The starting design was a 113-residue nanobody (VHH) whose three CDR loops sat against a largely helical face of the target, zinc finger SWIM domain-containing protein 7 homolog isoform X1 from Oppia nitens. All structures and effects on binding described here were computed rather than measured.

Target sequence: MTSNCVQQLLEVLIEKIVKNDNKIADEVMENLVALFDTEMIEALELLDSDNVSKIVSNNNCRHIYQVESGEKSKTRPGRYFCLIDANYCSCDHFRKSLSDDSVLFCKHLIACKLSIAINSFKTITKTNEEMNDLWTKHILI

Starting design: QVQLQESGGGLVQAGGSLRLSCAASGNEEDLRSLGWYRQAPGKEREFVAAISRKGWAYYADSVKGRFTISRDNAKNTVYLQMNSLKPEDTAVYYCASLRGRYWGQGTQVTVSS

Computed backbone of the complex, before any changes:
């Protein structure tokens, strides 16, 4: 299944969530797990822990999604940044898939798309300078 | 840090029902998603069902429609209701965290024909 086909199927499932009062019905959950298998189960862990944040600039011109992953008992959990419209994630798993010519929706990107669909994410405001730093450090490199 | 204790296993005739319980204690961050795995003699451990803290449940194909996973967050306990049991369901059932970092000791379920 190509990335375009997987993305189209995911968008259909997301629309069902939105039309179902932003709730994931059991049938939709079964289809999500069938589509993404293990990555879906890991994405559910991220959603369950409320680890997705929308970061917006203080002039409201830009936004990016942050996903925290890893054990919170550690002093520095992993932080990954997602560009939803570009289907991009800064994690190594996603970046490696680009070189392998494979289709990949990593757990972070799935979690972001679903958090938007169920309307469950934190919002963090940052200055343009802070946004430029995040972009340079995690997206452009 | 995390302790998982299963109960409710036993011997039951085919077609019967059994309810497993998993009492969890410890760090809440490690207890958000809990599930059940099983291992029959001579076979690899297989996934049965899992449930998130928010109630999203997922099942292996072999148990869909027969098993129901649920949780009581006030008691930090996860349940597996097993209906229409078959001899093929005979196994040691383990409660585990979704990441597989913590496992219970297991409870034997034996389904006789």
């Amino acid at each position: 299944m190509t990335s375009n086909c997987v993305q189209q199927l995911l968008e259909v499932l997301i629309e069902k969530i939105v039309k179902n009062d932003n709730k994931i019905a059991d049938e939709v959950m079964e289809n999500l797990v069938a589509l993404f298998d293990t990555e879906m189960i890991e994405a559910l862990e991220l959603l369950d822990s409320d680890n997705v944040s929308k970061i917006v600039s203080n002039n409201n011109c830009r936004h990016i999604y942050q996903v925290e992953s890893g054990e919170k008992s550690k002093t520095r959990p992993g932080r990954y940044f997602c560009l939803i419209d570009a289907n991009y994630c800064s994690c190594d798993h996603f970046r490696k898939s680009l070189s392998d010519d494979s289709v990949l929706f990593c757990k972070h990107l799935i979690a972001c798309k679903l958090s938007i669909a169920i309307n469950s994410f934190k919002t963090i405001t940052k200055t343009n300078e802070e946004m430029n730093d995040l972009w340079t450090k995690h997206i452009l490199i | 840090q995390v302790q998982l204790q299963e109960s409710g296993g036993g011997l039951v005739q085919a077609g019967g029902s059994l309810r497993l319980s998993c009492a969890a204690s410890g760090n809440e961050e490690d207890l958000r998603s809990l599930g059940w795995y099983r291992q029959a003699p001579g076979k690899e451990r297989e996934f049965v069902a899992a449930i998130s803290r928010k109630g999203w449940a997922y099942y292996a194909d072999s148990v869909k429609g027969r098993f129901t996973i649920s949780r009581d967050n006030a008691k930090n306990t996860v349940y597996l209701q097993m209906n229409s049991l078959k001899p093929e369901d005979t196994a040691v059932y383990y409660c585990a965290s979704l990441r597989g970092r913590y496992w219970g000791q297991g409870t034997q379920v034996t389904v006789s024909s």

Numbering is sequential along each chain and follows no antibody scheme. Binder Trp56 lay on a hydrophobic patch formed by target Ile24, Met29, Leu44, Leu47 and Ile118, while binder Tyr58 and Leu98 met target Ile41. Alongside, the target presented acidic residues: Glu45 engaged binder Ser33 and Arg99, Asp48 hydrogen-bonded to CDR1 and CDR2, and Asp50 paired with binder Lys54. Each variant was made from, and compared with, the best design so far, termed the baseline.

The first variant combined Asp30Leu, Leu31Arg and Ser33Pro in CDR1 with Arg53Trp in CDR2. Asp30 and Leu31 had lacked stable contacts, Ser33 had hydrogen-bonded to target Glu45, and Arg53 had rested on target Asp48, bonding to it through its own backbone. This sequence was predicted to bind far more tightly and became the baseline. Pro33 fitted against target Leu44, Glu45 and Asp48, Trp53 preserved the Asp48 contacts, Arg31 grazed the surface, and Leu30 remained unengaged. Proline may have stiffened the loop while adding nonpolar contact, although its contribution was not isolated.

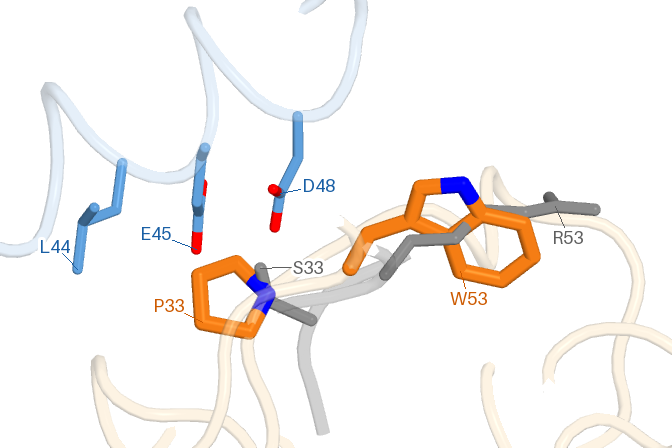
Ser33Pro and Arg53Trp beside target Leu44, Glu45 and Asp48, with old side chains gray, new ones orange and target residues blue. These views use one predicted model apiece and draw its polar contacts as dashes; the text goes by what most predictions agree on, which may be fewer bonds.

Pro33Ile replaced that proline, and Leu98Ile altered the CDR3 residue resting on target Ile41. Together they boosted predicted binding, and both were carried forward. Ile33 contacted target Ile41, Leu44 and Glu45, Ile98 stayed on Ile41, and binder Ser52 and Lys54 gained hydrogen bonds to target Asp48 and the Leu47 backbone, respectively. The branched side chains may have fitted the nonpolar surface more closely, helping CDR2 settle.

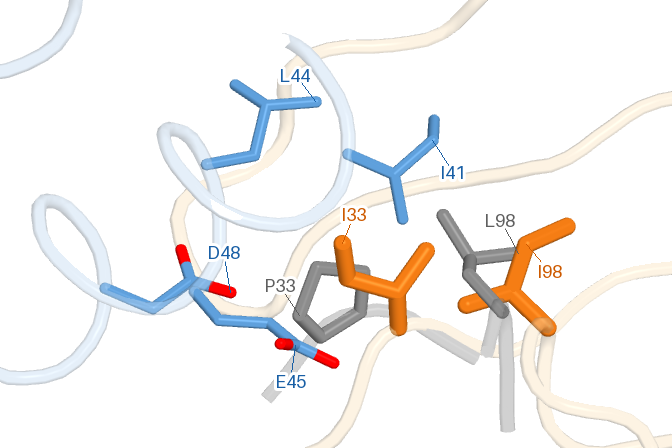
Pro33Ile and Leu98Ile with target Ile41, Leu44, Glu45 and Asp48.

Arg31Leu, Ser52Gly, Tyr58Phe and Arg101Val came next. Arg31 and Ser52 had hydrogen-bonded to target Asp48, Tyr58 had covered target Met29, Val33 and Ile41, and Arg101 in CDR3 had lain near the similarly charged target Lys72. Predicted affinity decreased sharply, and no reliable binding geometry emerged. Removing two polar partners of Asp48 was a plausible cause, but there were no dependable contacts to confirm it.

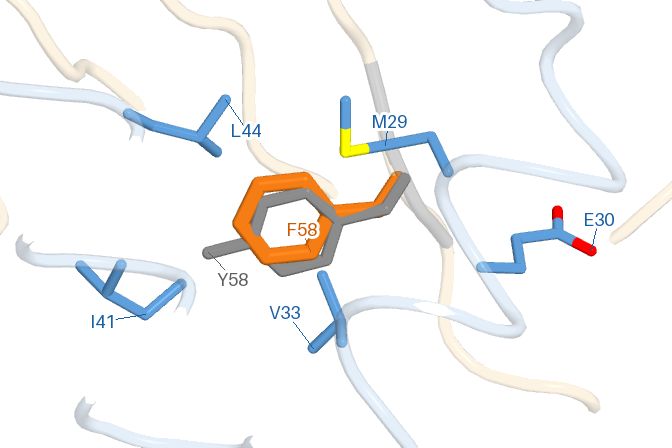
Tyr58Phe laid onto the baseline pose, near target Met29, Val33 and Ile41.

Arg31Lys and Arg101Lys exchanged the same two arginines, while Ile33Ala shortened the residue on target Ile41, Leu44 and Glu45, and Tyr59Leu changed one that skimmed target Asp26 and Glu30. The set was computed to be strongly unfavorable for binding, and the nanobody could not be placed with confidence. Since both lysines conserved charge, lost packing at position 33 offered one explanation.

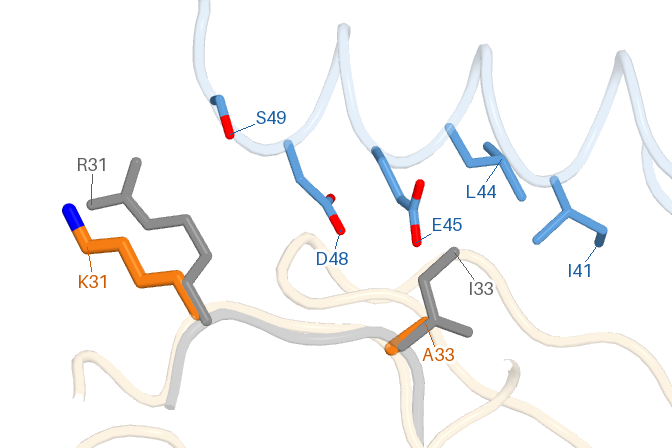
Ile33Ala and Arg31Lys laid onto the baseline pose, near target Ile41, Leu44, Glu45 and Asp48.

Ile33Pro and Ile98Leu reversed the two mutations beside target Ile41. They were joined by Trp56Phe, on the hydrophobic patch, and Arg101Asp, near target Lys72. The computed verdict was a gain, making this the baseline. Phe56 retained target Ile24, Met29 and Ile118, Pro33 resumed its earlier contacts, and binder Arg32 gained a salt bridge to target Glu45, although the recently added CDR2 hydrogen bonds disappeared. Asp101 had no stable partner. Relief of repulsion from Lys72 or a better fit of the smaller ring could have contributed, so the result did not establish proline as superior to isoleucine.

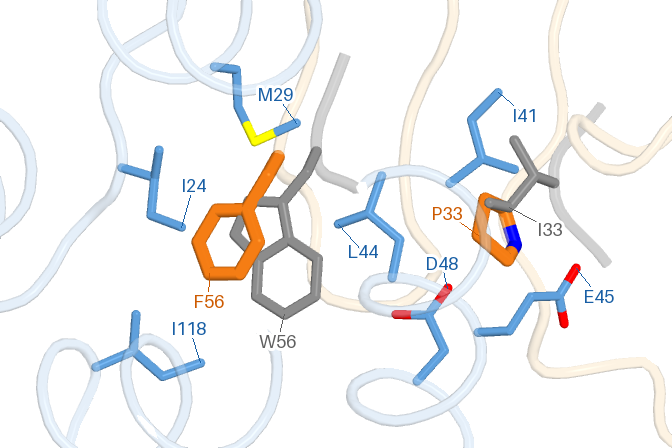
Trp56Phe and Ile33Pro with target Ile24, Met29, Leu44, Glu45 and Ile118.

Ser52Leu, Lys54Leu, Phe56Gln and Arg99Gln were introduced together. Ser52 had made only marginal contact, Lys54 had engaged target Leu47, Asp48, Asp50 and Ser120, Phe56 had occupied the hydrophobic patch, and Arg99 had paired with target Glu42. The sequence was predicted to bind much more loosely and had no well-defined pose. It probably suffered from losing two salt bridges and presenting a polar amide to a nonpolar surface.

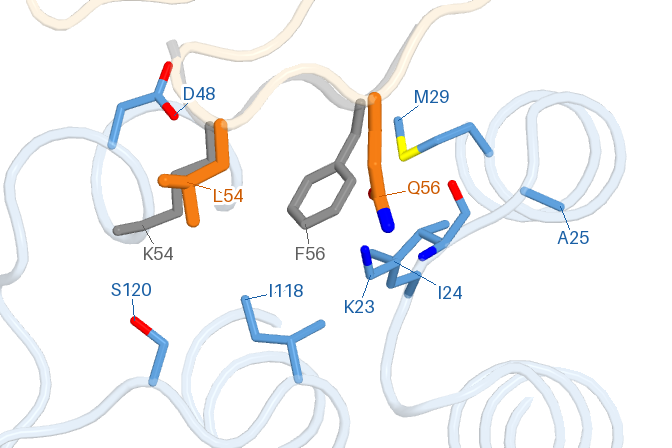
Lys54Leu and Phe56Gln laid onto the baseline pose, near target Ile24, Met29, Asp48, Ile118 and Ser120.

Pro33Ser restored the starting residue where proline had met target Leu44, Glu45 and Asp48, and Ala57Thr enlarged a CDR2 residue that brushed target Asp26 and Met29. The pair greatly reduced predicted binding and left the interface uncertain. Serine offers neither the rigidity nor the nonpolar ring of proline, which may have mattered here.

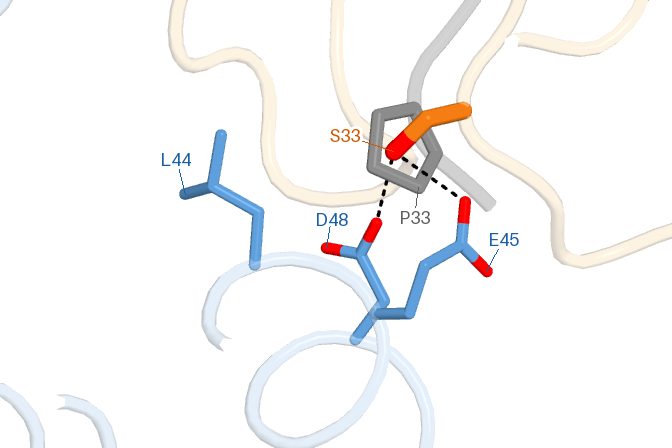
Pro33Ser with target Leu44, Glu45 and Asp48.

Pro33Trp changed the same proline, alongside Tyr58Gln, Tyr59Phe and Arg99Val. Tyr58 had lain across target Met29, Glu30 and Val33, Tyr59 had just reached target Asp26, and Arg99 had contacted target Glu42 and Glu45. Modelled affinity fell steeply, with no trustworthy complex to inspect. Crowding by tryptophan, loss of the ring at 58 and loss of a salt bridge were all possible causes.

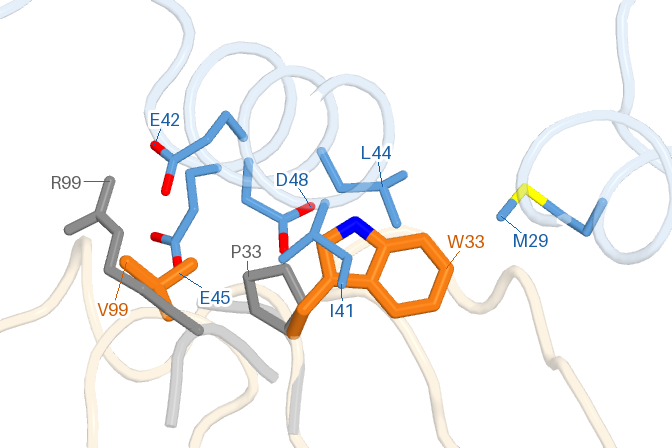
Pro33Trp and Arg99Val laid onto the baseline pose, near target Glu42, Leu44, Glu45 and Asp48.

Arg31Ile and Arg99Asp replaced the salt-bridge partners of target Asp50 and Glu42, while Pro33Arg and Leu98Pro replaced residues lying against target Leu44 and Ile41. The combination was predicted to be highly unfavorable, and its placement was unresolved. A new arginine at 33 apparently could not compensate for removing two others and directing a carboxylate toward an acidic helix.

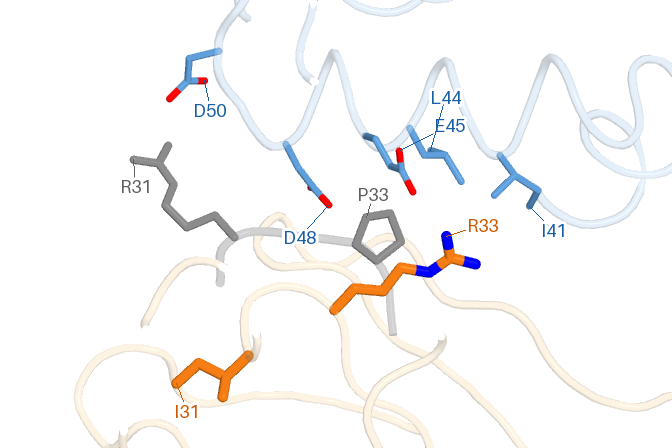
Pro33Arg and Arg31Ile with target Ile41, Leu44, Glu45, Asp48 and Asp50.

Pro33Ser, Trp53Arg and Phe56Trp returned the starting residues to positions facing target Glu45, Asp48 and the hydrophobic patch, and Leu98Gly removed the side chain on target Ile41. The calculation returned a large loss, without a credible pose. Because the starting design had accommodated all three restored residues, the missing leucine was a suspect, though the reversions may also have surrendered earlier gains.

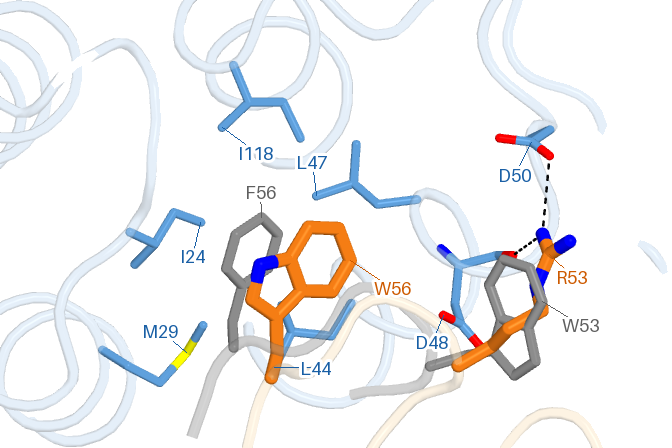
Phe56Trp and Trp53Arg with target Ile24, Met29, Asp48, Asp50 and Ile118.

Arg32Asn changed the CDR1 residue paired with target Glu45, and Tyr58Gly removed the ring spanning target Met29, Glu30 and Val33. This sequence was expected to bind far more loosely, and its orientation remained in doubt. Asparagine cannot form a salt bridge and glycine covers little of a helix surface, so either could have been responsible.

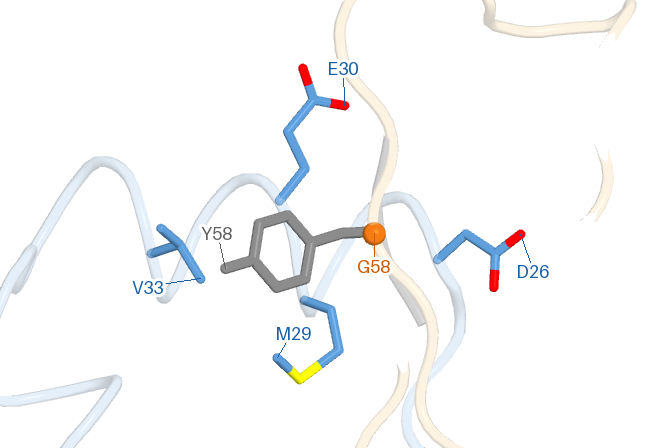
Tyr58Gly laid onto the baseline pose, near target Asp26, Met29, Glu30 and Val33.

Arg32Ala and Arg99Asp replaced the arginines paired with target Glu45 and Glu42, respectively. Their joint effect was to cut predicted binding substantially. Ala32 made only glancing contact with target Asp48, and Asp99 sat close to target Glu45. Exchanging two attractive charge pairs for a repulsive one was the likely reason.

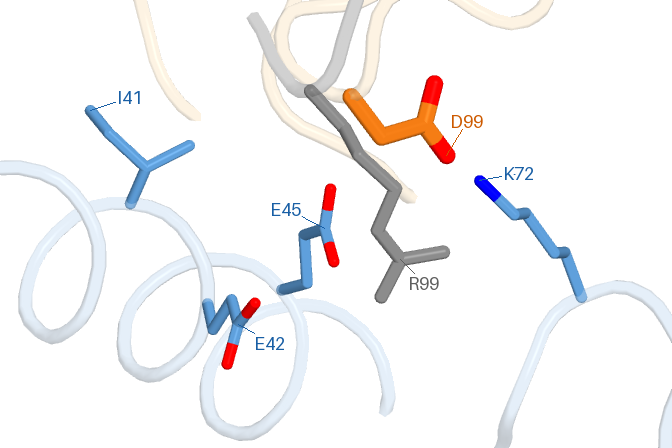
Arg99Asp with target Ile41, Glu42, Glu45 and Lys72.

Arg99Asp, again removing the partner of target Glu42, was then combined with Ala57Thr, at the fringe of target Asp26 and Met29. Computed affinity decreased markedly. Thr57 formed a hydrogen bond to Asp26, but Asp99 again approached target Glu45, which lost its salt bridge to binder Arg32. The repeated pattern implicated the charge reversal. That threonine fitted in this complex also pointed to Pro33Ser as the likelier problem when those two had been paired.

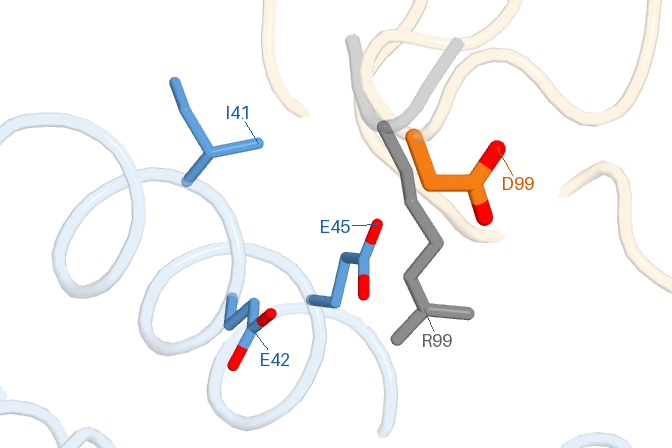
Arg99Asp with target Ile41, Glu42 and Glu45.

Phe56Tyr and Tyr58Pro altered the two aromatic residues that shared target Met29. The pair was very unfavorable for modelled binding. Tyr56 kept target Ile24 and Met29 but lost Ile118, while Pro58 kept target Met29 and Val33 but lost Glu30. A hydroxyl may suit the hydrophobic patch poorly, and proline provides less surface than tyrosine. Binder Arg99 also came near target Lys107, possibly adding repulsion.

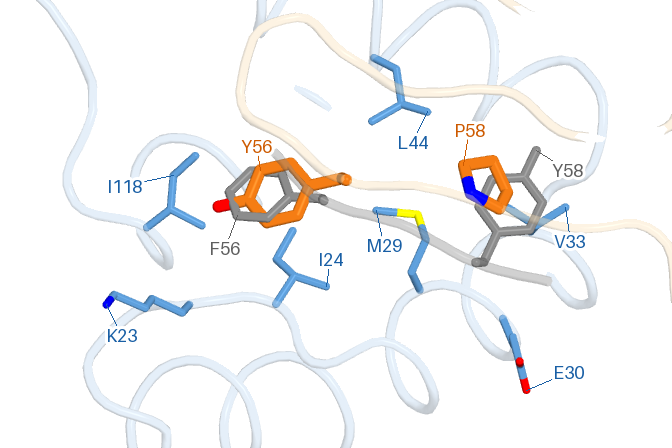
Phe56Tyr and Tyr58Pro with target Ile24, Met29, Glu30, Val33 and Ile118.

Another variant carried Arg31Tyr, Arg32Leu, Ser52Gly and Lys54Arg. Arg31 and Lys54 had both paired with target Asp50, Arg32 had paired with target Glu45, and Ser52 had lightly touched target Leu44 and Asp48. The predicted result was a heavy loss, with no dependable structure of the complex. Neutralizing both CDR1 arginines probably weakened attraction to the acidic face, even with the charge at 54 conserved.

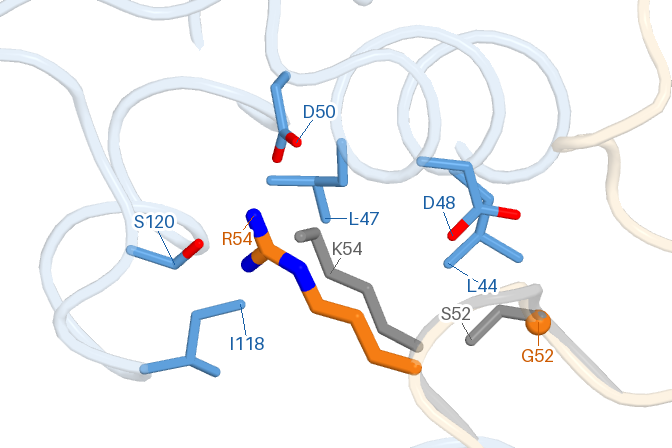
Lys54Arg and Ser52Gly laid onto the baseline pose, near target Leu47, Asp48, Asp50 and Ser120.

Arg31Ile and Pro33Ser changed CDR1 residues facing target Asp50 and Glu45, while Phe56Trp and Ala57Ser changed CDR2 residues on and beside the hydrophobic patch. The sequence was modelled as binding much less tightly, and its contacts could not be assigned. Tryptophan at 56 had been tolerated in earlier baselines, making the CDR1 mutations the more plausible source of so large a drop.

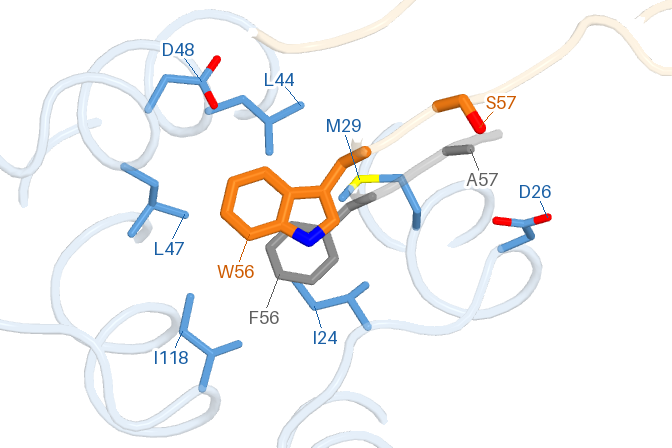
Phe56Trp and Ala57Ser with target Ile24, Asp26, Met29 and Ile118.

Ser52His and Ala57Pro replaced two residues in marginal contact, accompanied by Tyr58Trp, over target Met29, Glu30 and Val33, and Arg99Ile, opposite target Glu42. These mutations severely reduced expected binding and yielded no convincing arrangement. Added bulk or backbone strain in CDR2 may have compounded the loss of the CDR3 salt bridge.

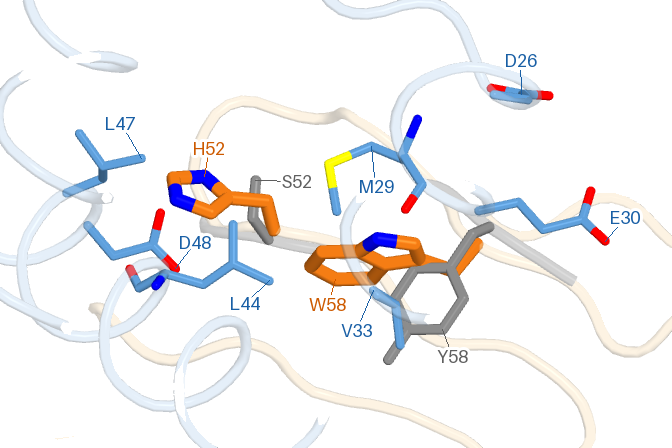
Tyr58Trp and Ser52His laid onto the baseline pose, near target Met29, Glu30, Val33, Leu44 and Asp48.

Ser52Arg, Tyr58Asn, Leu98Ile and Arg99Leu changed residues that had, in turn, grazed target Asp48, covered Val33, rested on Ile41 and paired with Glu42. Predicted affinity decreased greatly, and the nanobody adopted a different pose. Binder Arg52 formed hydrogen bonds to target Ser97 and Val103 and a salt bridge to target Asp101, while binder Asn58, Ile98 and Leu99 met target Asn87, Ala86 and Tyr88. The move probably reflected a poorer match to the original site, for which the new contacts did not compensate.

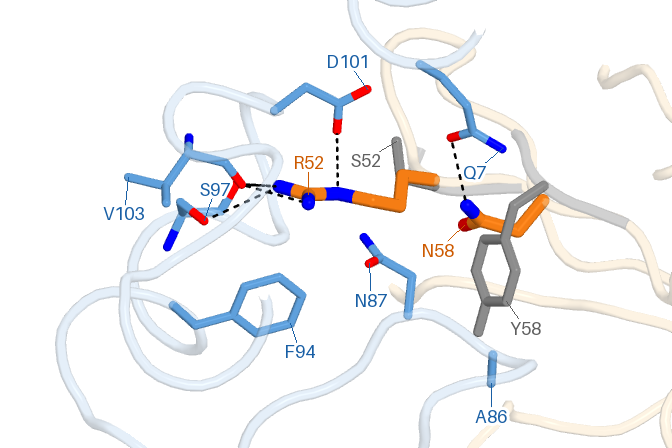
Ser52Arg and Tyr58Asn near target Asn87, Ser97, Asp101 and Val103, with the old binder laid onto the new pose.

The best design overall was the fifth variant, predicted to bind far better than the start. It retained Asp30Leu, Leu31Arg, Ser33Pro, Arg53Trp, Trp56Phe and Arg101Asp.

Final design: QVQLQESGGGLVQAGGSLRLSCAASGNEELRRPLGWYRQAPGKEREFVAAISWKGFAYYADSVKGRFTISRDNAKNTVYLQMNSLKPEDTAVYYCASLRGDYWGQGTQVTVSS

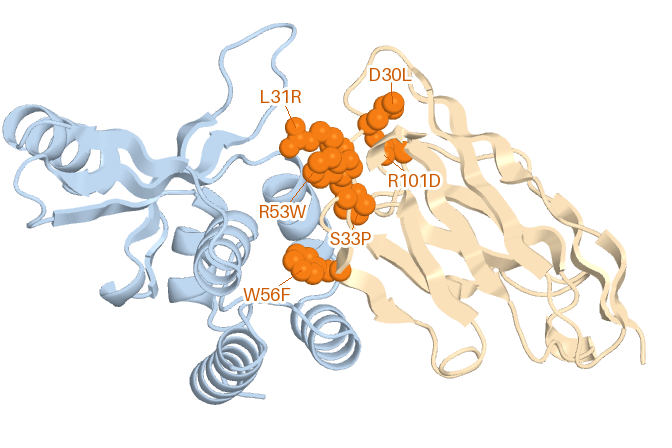
The final complex, with the target pale blue, the binder pale orange and side chains differing from the start as orange spheres.

The predictions favored a binder that met this target's acidic residues with long, positively charged side chains. Binder Arg31 and Lys54 paired with target Asp50, Arg32 with Glu45, Arg99 with Glu42, and framework Lys64 with Glu30, while the backbone at binder positions 53 and 54 held target Asp48. Positive charge was not needed everywhere, as the best design had lost the arginine near target Lys72.

They also favored close nonpolar packing: proline or isoleucine at binder position 33 against target Leu44 and Glu45, phenylalanine or tryptophan at 56 over target Ile24, Met29 and Ile118, tyrosine at 58 across target Met29 and Val33, and leucine or isoleucine at 98 on target Ile41. They disfavored variants that placed an acid at 99, neutralized the interface arginines, made 56 more polar, removed the ring at 58, or gave 33 a very small or very bulky side chain. Because every variant carried several mutations, these preferences remained inferences from combinations.